An arginine stood out at this site, a charged residue on an exposed and largely hydrophobic strand. The target was a DUF6998 domain-containing protein from Enterobacteriaceae, possibly a single domain of it, and the binder was a 63-residue minibinder.

Target sequence: MSAREAYRQYREAVTACKGIFARGGNVTGDYGEHLVKQLYGGELLPNSHKSADVRLGDGTLLQVKTRVNKTQLGGIRSWDFDYLIGIQLNDDAEVMLAVRVPGDDANLLI

Starting binder sequence: STEQVDIIQLPKELTANKKNRKKLYKFLPKIAKKYRKLFPKEYWPVLNIRGGYIYVLKWKLNN

The predicted pose of the binder on its target:
Amino acid sequence: MSAREAYRQYREAVTACKGIFARGGNVTGDYGEHLVKQLYGGELLPNSHKSADVRLGDGTLLQVKTRVNKTQLGGIRSWDFDYLIGIQLNDDAEVMLAVRVPGDDANLLI
Amino acid sequence: STEQVDIIQLPKELTANKKNRKKLYKFLPKIAKKYRKLFPKEYWPVLNIRGGYIYVLKWKLNN
């Protein structure tokens, strides 16, 4: 398979994701936020939001970090959210770990 | 929908000191793996950490 054909297939997959759950440039992050909304409900916040990805019906703010086959969490700089949600996926998009921790304790996961 | 299936007390040595973060990263996946083996394939374990406890939830993936 040529590099052009491989890239073309990647673009088709990105387009398919945008028809279902993807909203921007980070498909993995958008998928994690989609799963969190399925699990906890609420509304997805716009990408321009400073520190949170999901707002629940009671006003609770969630930040979502999603990784594939990697350490659960990267660096966290802002704590203007109530809970951190960490999601680790495998290559089959199965959830290997999902963790919810209060924002005050998010340093436990970094 | 979710179902709470267990409550596990975090060992105090894992939460008393930020230096224990790596041990927590080793502990939490072991818990998830245990419950992942017990659940039917379409369910995943969700670990809610609060107040020194882990609340283990069973959550069914939606299509």

All structures were computer models, and every effect on binding was predicted from their interfaces rather than measured. At the start, the binder's second strand paired with the target backbone at A98 and at that arginine, R100. Its second helix lay against target residues N107 to I110, and its third strand reached target Q38 and L39. Each trial mutated the best binder so far, the incumbent.

Trial 1 made T2W in the binder's first strand, where threonine grazed target L39. Predicted binding stayed put, and the starting design was kept. The tryptophan found no lasting partner, so its large ring apparently added little to the interface.

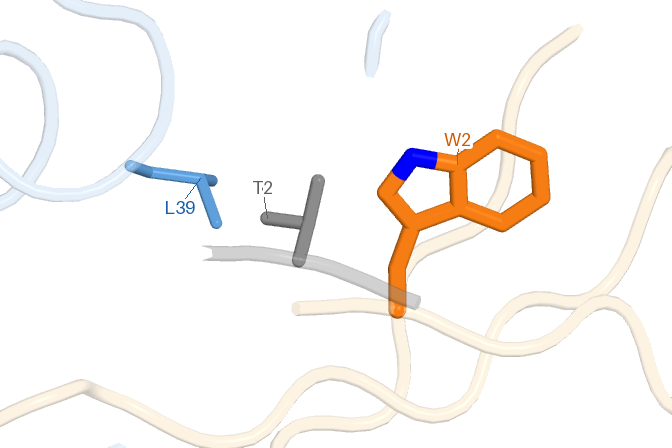
T2W is shown near target L39, with the old side chain gray, the new one orange and the target residue blue. Here and below, any dashes link polar atoms that lie close in one sampled model; only those that persist from model to model count as bonds in the text.

Trial 2 made L24F in the second helix, where leucine rested on target L108. Once this mutation was in place, the binder was predicted to bind more tightly, and it became the incumbent. Phenylalanine lay against target L109 instead, and its broader ring may have fitted this leucine patch better.

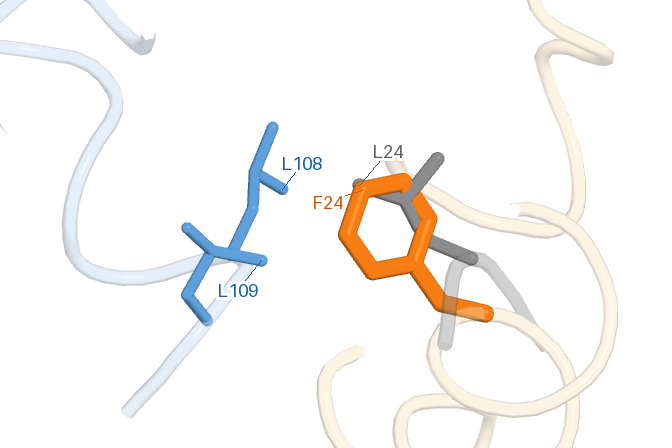
L24F is shown with target L108 and L109.

Trial 3, W59G, removed a third-strand side chain that covered target L35, Q38 and L39. As a result, predicted affinity decreased, and the mutation was dropped. The variant could not be placed reliably on the target. Glycine both gives up packing surface and tends to loosen a strand, and either could have contributed.

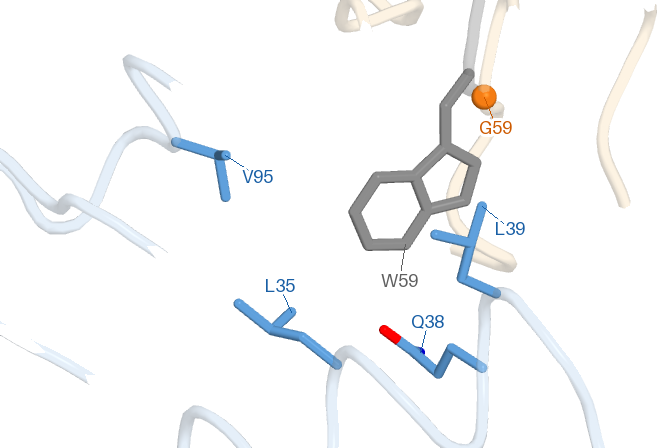
W59G is shown with target L35, Q38, L39 and V95.

Trial 4 made L47I in the second strand. The leucine touched target L97 and V99, while its backbone hydrogen-bonded to target A98 and R100. With L47I, the binder's modelled grip was worse, and the incumbent stayed. No dependable binding arrangement emerged. Isoleucine branches closer to the backbone than leucine does, so shape probably mattered here as well as hydrophobicity.

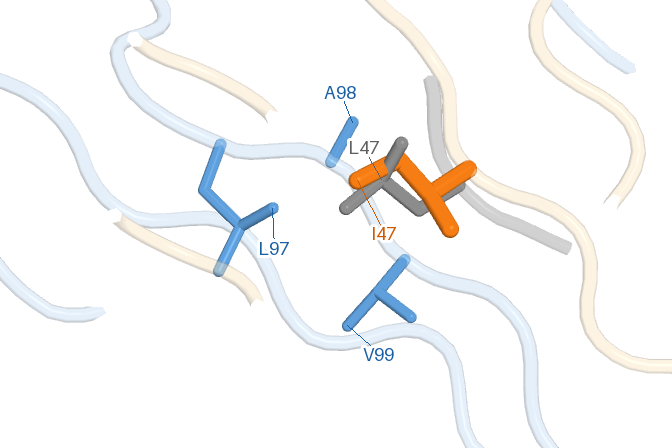
L47I is shown with target L97, A98 and V99.

Trial 5 made N48D in the same strand, where asparagine hydrogen-bonded to target Y40 and leaned on target R100. Predicted engagement of the target intensified, and the mutation was carried forward. Aspartate gave up the hydrogen bond but formed a salt bridge with the arginine. Adding a complementary charge with almost no change in size was the likely benefit, although binder K18 and Y25 also gained contacts with target D104 and D105, respectively.

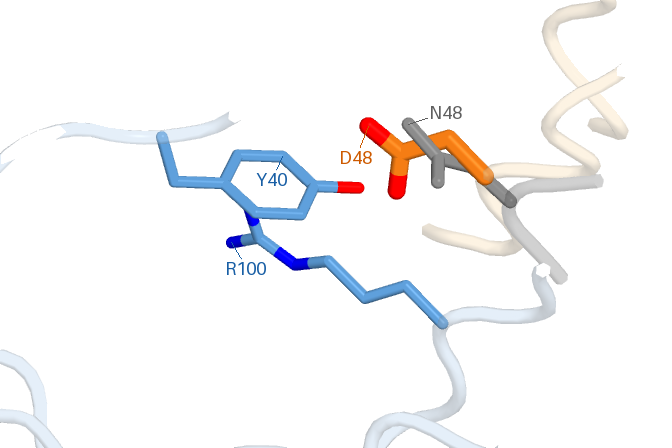
N48D is shown with target Y40 and R100.

Trial 6, L61A, shortened a loop residue that lay against target L35. Computed binding went up, giving a new incumbent. Alanine only brushed target L35 and Q38, which by itself did not explain the gain. Elsewhere, binder R36 acquired a salt bridge with target E94 and contact with target M96, so the smaller residue may have let the binder settle differently.

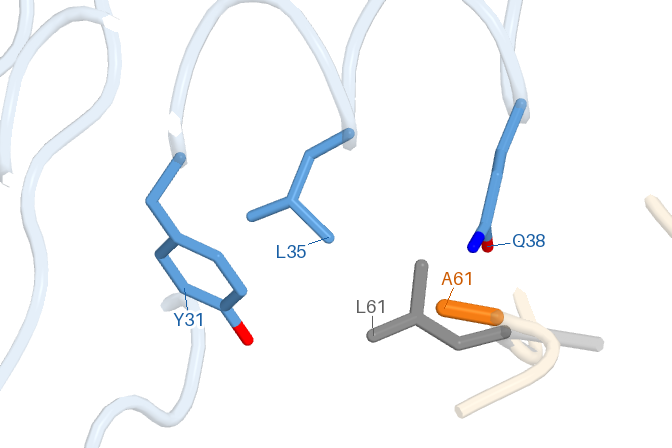
L61A is shown with target Y31, L35 and Q38.

Trial 7 made V46K in the second strand, where valine sat against target L39 and A98. Once lysine was installed, the binder was predicted to bind far more loosely, and valine was retained. The lysine touched target Y40 in place of the earlier partners. A long, charged side chain was probably ill suited to this nonpolar spot beside the paired strands.

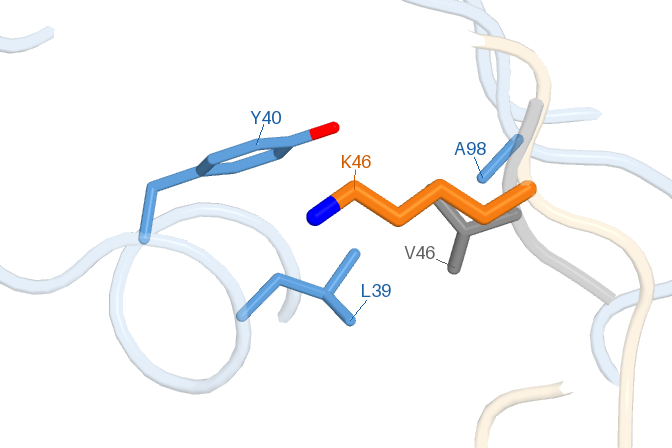
V46K is shown with target L39, Y40 and A98.

Trial 8 combined P29R+W44I+W59S. In the second helix, P29 touched target L97; in the strands, W44 lay on target E94 and V95, and W59 on target L35 and L39. As a result of these mutations, predicted affinity increased, and all were carried forward. The binder shifted position. R29 kept the contact with target L97 and hydrogen-bonded to target Q88, despite approaching the like charge of target K70. I44 settled against target L39, which S59 scarcely reached. Replacing a helical proline may have helped, as may the repacking, but no single mutation could be credited. Tryptophan at binder position 59 was evidently dispensable in this setting.

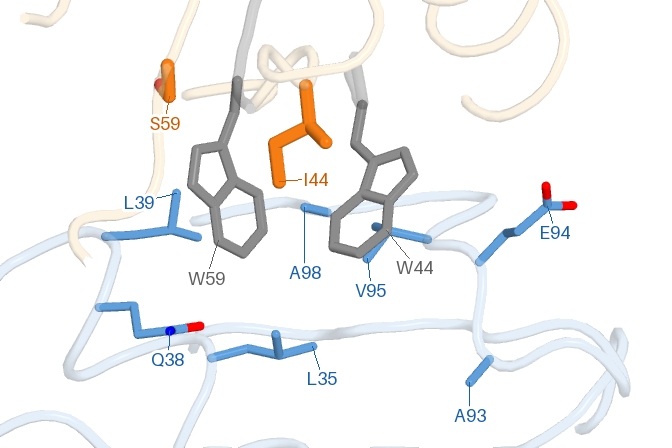
W44I+W59S is shown with target residues including L35, L39, E94 and V95.

Trial 9 combined K18V+R21M+D48W. The loop residue K18 skimmed target I110, and D48 paired with target R100. From the second helix, R21 hydrogen-bonded to the target backbone at N107, L108 and I110 and lay along target L108 and L109. With these mutations, the binder was expected to grip far worse, and the incumbent stood. The complex could not be modelled with confidence. Losing the polar contacts of R21 and D48 was a plausible cause, though the individual effects could not be separated.

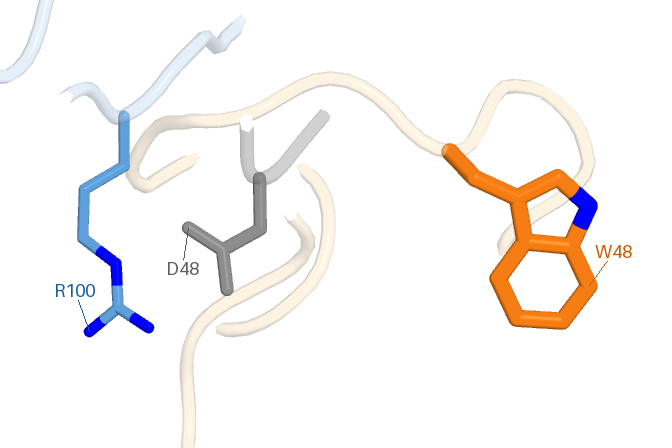
D48W is shown with target R100, the variant laid onto the earlier design's pose.

Trial 10 made D48Y alone, again replacing the salt-bridge partner of target R100. Predicted engagement persisted essentially unchanged, so aspartate stayed. Tyrosine spread across target Y83, R100 and P102. Aromatic packing apparently made up for the lost charge pair, suggesting that an acid was not the only way to serve this position.

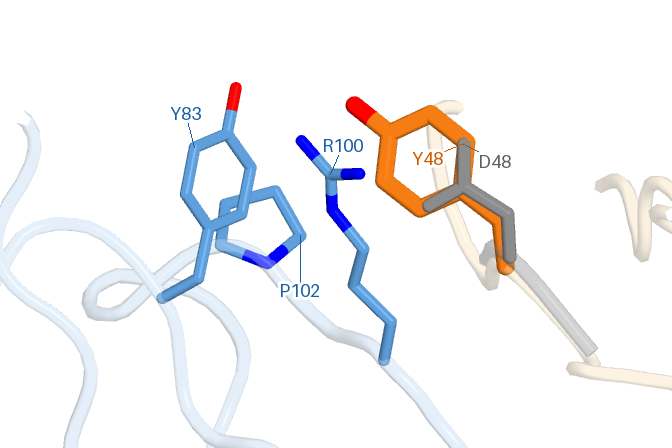
D48Y is shown with target Y83, R100 and P102.

Trial 11 combined R21M+K60N+A61K. R21 held the target backbone at N107, L108 and I110, K60 in the third strand lightly touched target Q38 and L39, and A61 rested on target Q38. Predicted binding went down sharply, and the set was discarded. M21 still met target L109, but N60 had no stable partner and K61 hardly reached target Q38. A methionine side chain cannot donate arginine's hydrogen bonds. Its presence in the large losses of both this trial and trial 9 made R21M a suspect, although neither isolated it.

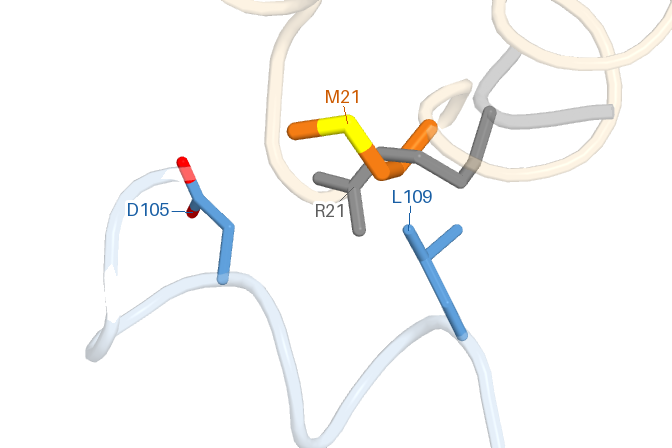
R21M is shown with target D105 and L109, the old binder laid onto the new pose.

Trial 12 made I44E in the second strand, where isoleucine pressed against target L39. Once glutamate took its place, the binder was predicted to bind much more loosely, and isoleucine was kept. The binder moved, and E44 made no sustained contact. The likely reason was that a carboxylate, which is costly to remove from water, could not replace hydrophobic packing on a leucine.

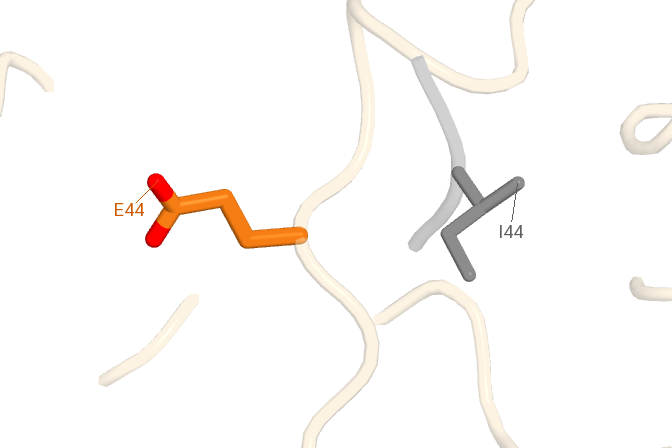
I44E is shown with the old binder laid onto the new pose and no target residue close enough to draw.

Trial 13, D48E, lengthened the acid paired with target R100. Computed affinity held, and the incumbent was unchanged. Glutamate formed the same salt bridge, suggesting that the flexible arginine could accommodate either length.

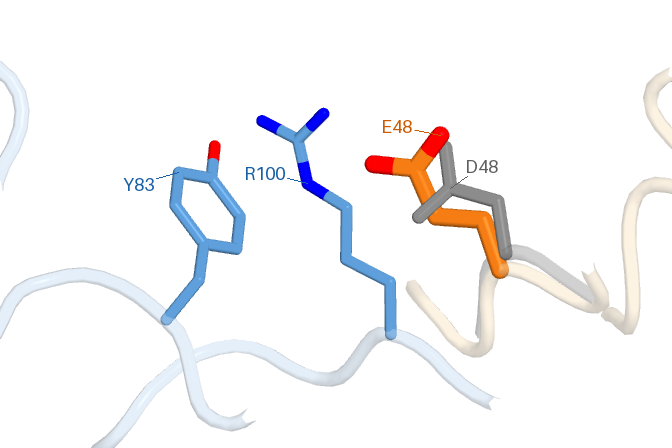
D48E is shown with target Y83 and R100.

Trial 14 made A61D at the loop position resting on target Q38. With it, the modelled grip was about the same, and alanine remained. Aspartate had no regular contact, while binder N63 gained hydrogen bonds to target Y31 and H34 and touched target L35. The loss and the gains may have offset each other.

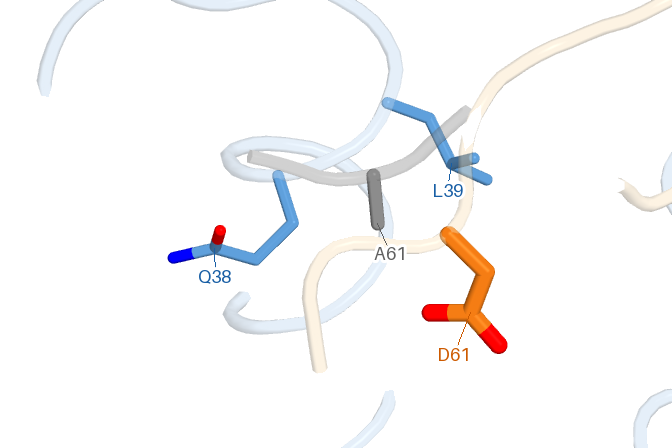
A61D is shown with target Q38 and L39.

Trial 15 made T2E in the first strand, where threonine now had no consistent contact with the target. Predicted engagement intensified, and the variant became the incumbent. Glutamate lay against target Y40, hydrogen-bonded to it and formed a salt bridge with target R100. Binder R21 and Y25 also gained contacts with target Q72 and L73, respectively. A carboxylate can complement both a tyrosine hydroxyl and an arginine, which may explain why it helped where tryptophan, in an earlier background, had not.

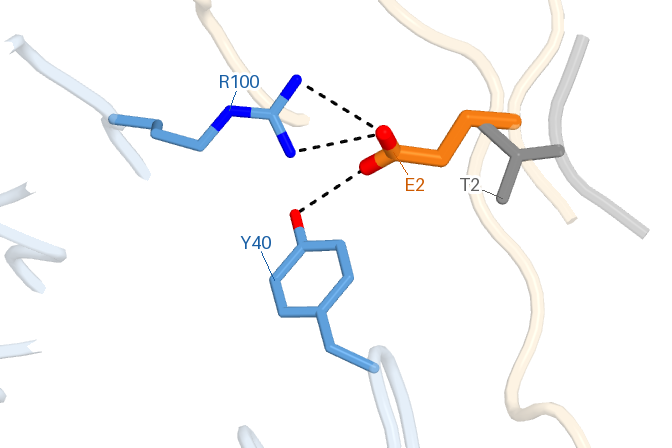
T2E is shown with target Y40 and R100.

Trial 16 made I49T in the second strand. Isoleucine contacted target V99 and shared a backbone hydrogen bond with target R100. Predicted binding went down steeply, and the mutation was rejected. Threonine kept the backbone pairing and added a hydrogen bond to the same arginine's backbone, but lost the valine contact. The binder shifted, and its E2 parted from target Y40. The added polar bond apparently could not repay the lost packing.

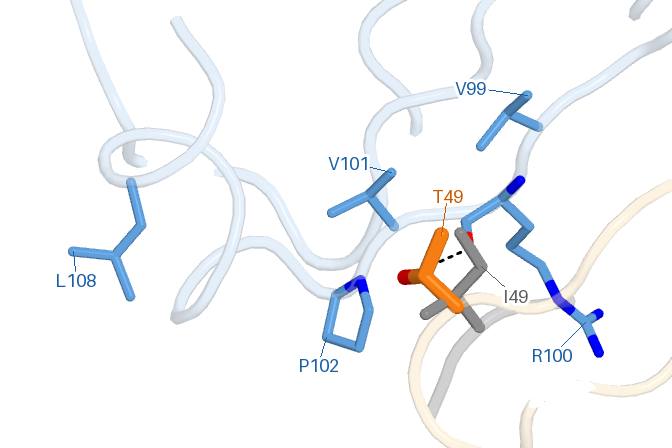
I49T is shown with target V99, R100, V101, P102 and L108.

Trial 17, A61V, enlarged the loop residue lying on target Q38. Once valine was introduced, the binder was expected to bind as before, so alanine stayed. Valine reached both target Q38 and L39, but binder N62 lost its hydrogen bonds to their backbone, perhaps an even exchange.

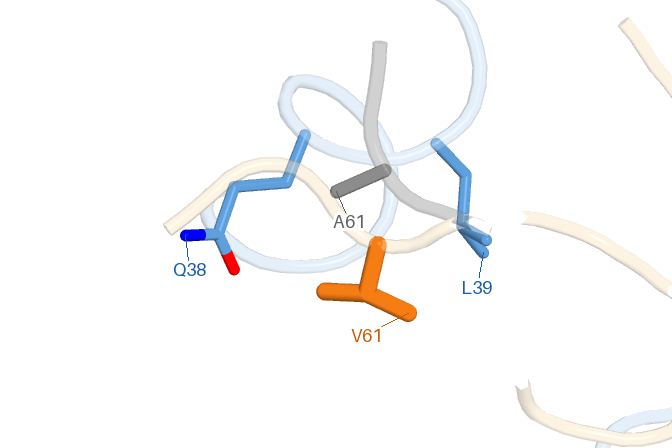
A61V is shown with target Q38 and L39.

Trial 18 combined D48E+R50K+N62Q. In the second strand, D48 paired with target R100 and R50 leaned on target P102; in the loop, N62 hydrogen-bonded to the target backbone at Q38 and L39. Predicted affinity held, and the incumbent was retained. E48 preserved the salt bridge, while K50 lost regular contact. Q62 kept the loop's bonds, added another to the backbone of target Y40 and lay against target L39 and Y40. Binder R21 and Y25 lost contacts around target Q72 and L73, so gains and losses may have balanced.

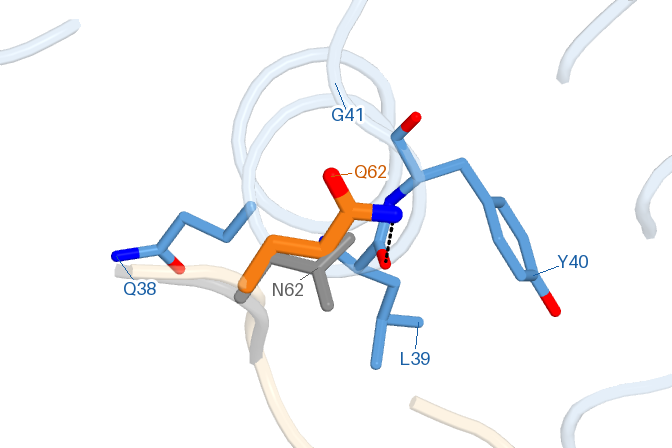
N62Q is shown with target Q38, L39, Y40 and G41.

The best design overall was the incumbent from trial 15, carrying T2E+L24F+P29R+W44I+N48D+W59S+L61A. It was predicted to bind far better than the start, and its interface was modelled with confidence.

Final binder sequence: SEEQVDIIQLPKELTANKKNRKKFYKFLRKIAKKYRKLFPKEYIPVLDIRGGYIYVLKSKANN

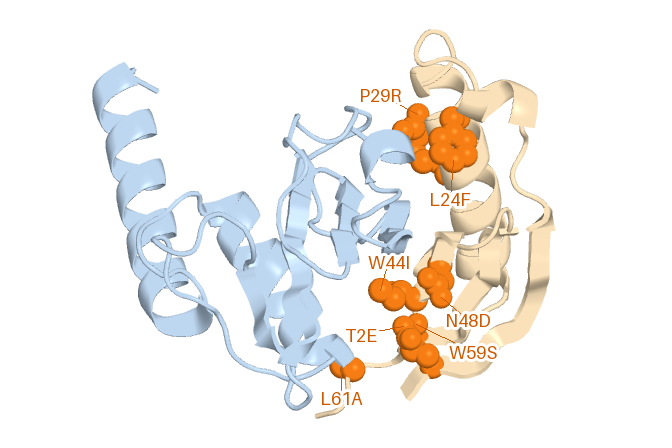
The whole final complex is shown with the target pale blue, the binder pale orange and the side chains that differ from the start as orange spheres.

The predictions favored a binder that paired a hydrophobic strand with the target backbone at A98 and R100. On that binder strand they preferred isoleucine at 44 against target L39, valine at 46, leucine at 47 against target L97 and V99, and isoleucine at 49 against target V99. Around target R100, they favored glutamate at binder position 2, which also reached target Y40, and aspartate at binder position 48, where glutamate or tyrosine served about equally.

In the binder's second helix, phenylalanine was preferred to leucine at 24, although it was not among the final contacts. Binder Y25 lay against target L73, L97 and L109, and arginines at binder positions 21 and 29 supplied hydrogen bonds, but none of these was tested alone. Binder position 61 was tolerant, with alanine preferred to leucine and matched by valine or aspartate. The predictions argued most strongly against glutamate at 44, lysine at 46, threonine at 49 and the combinations that removed binder R21, and also against isoleucine at 47 and glycine at 59.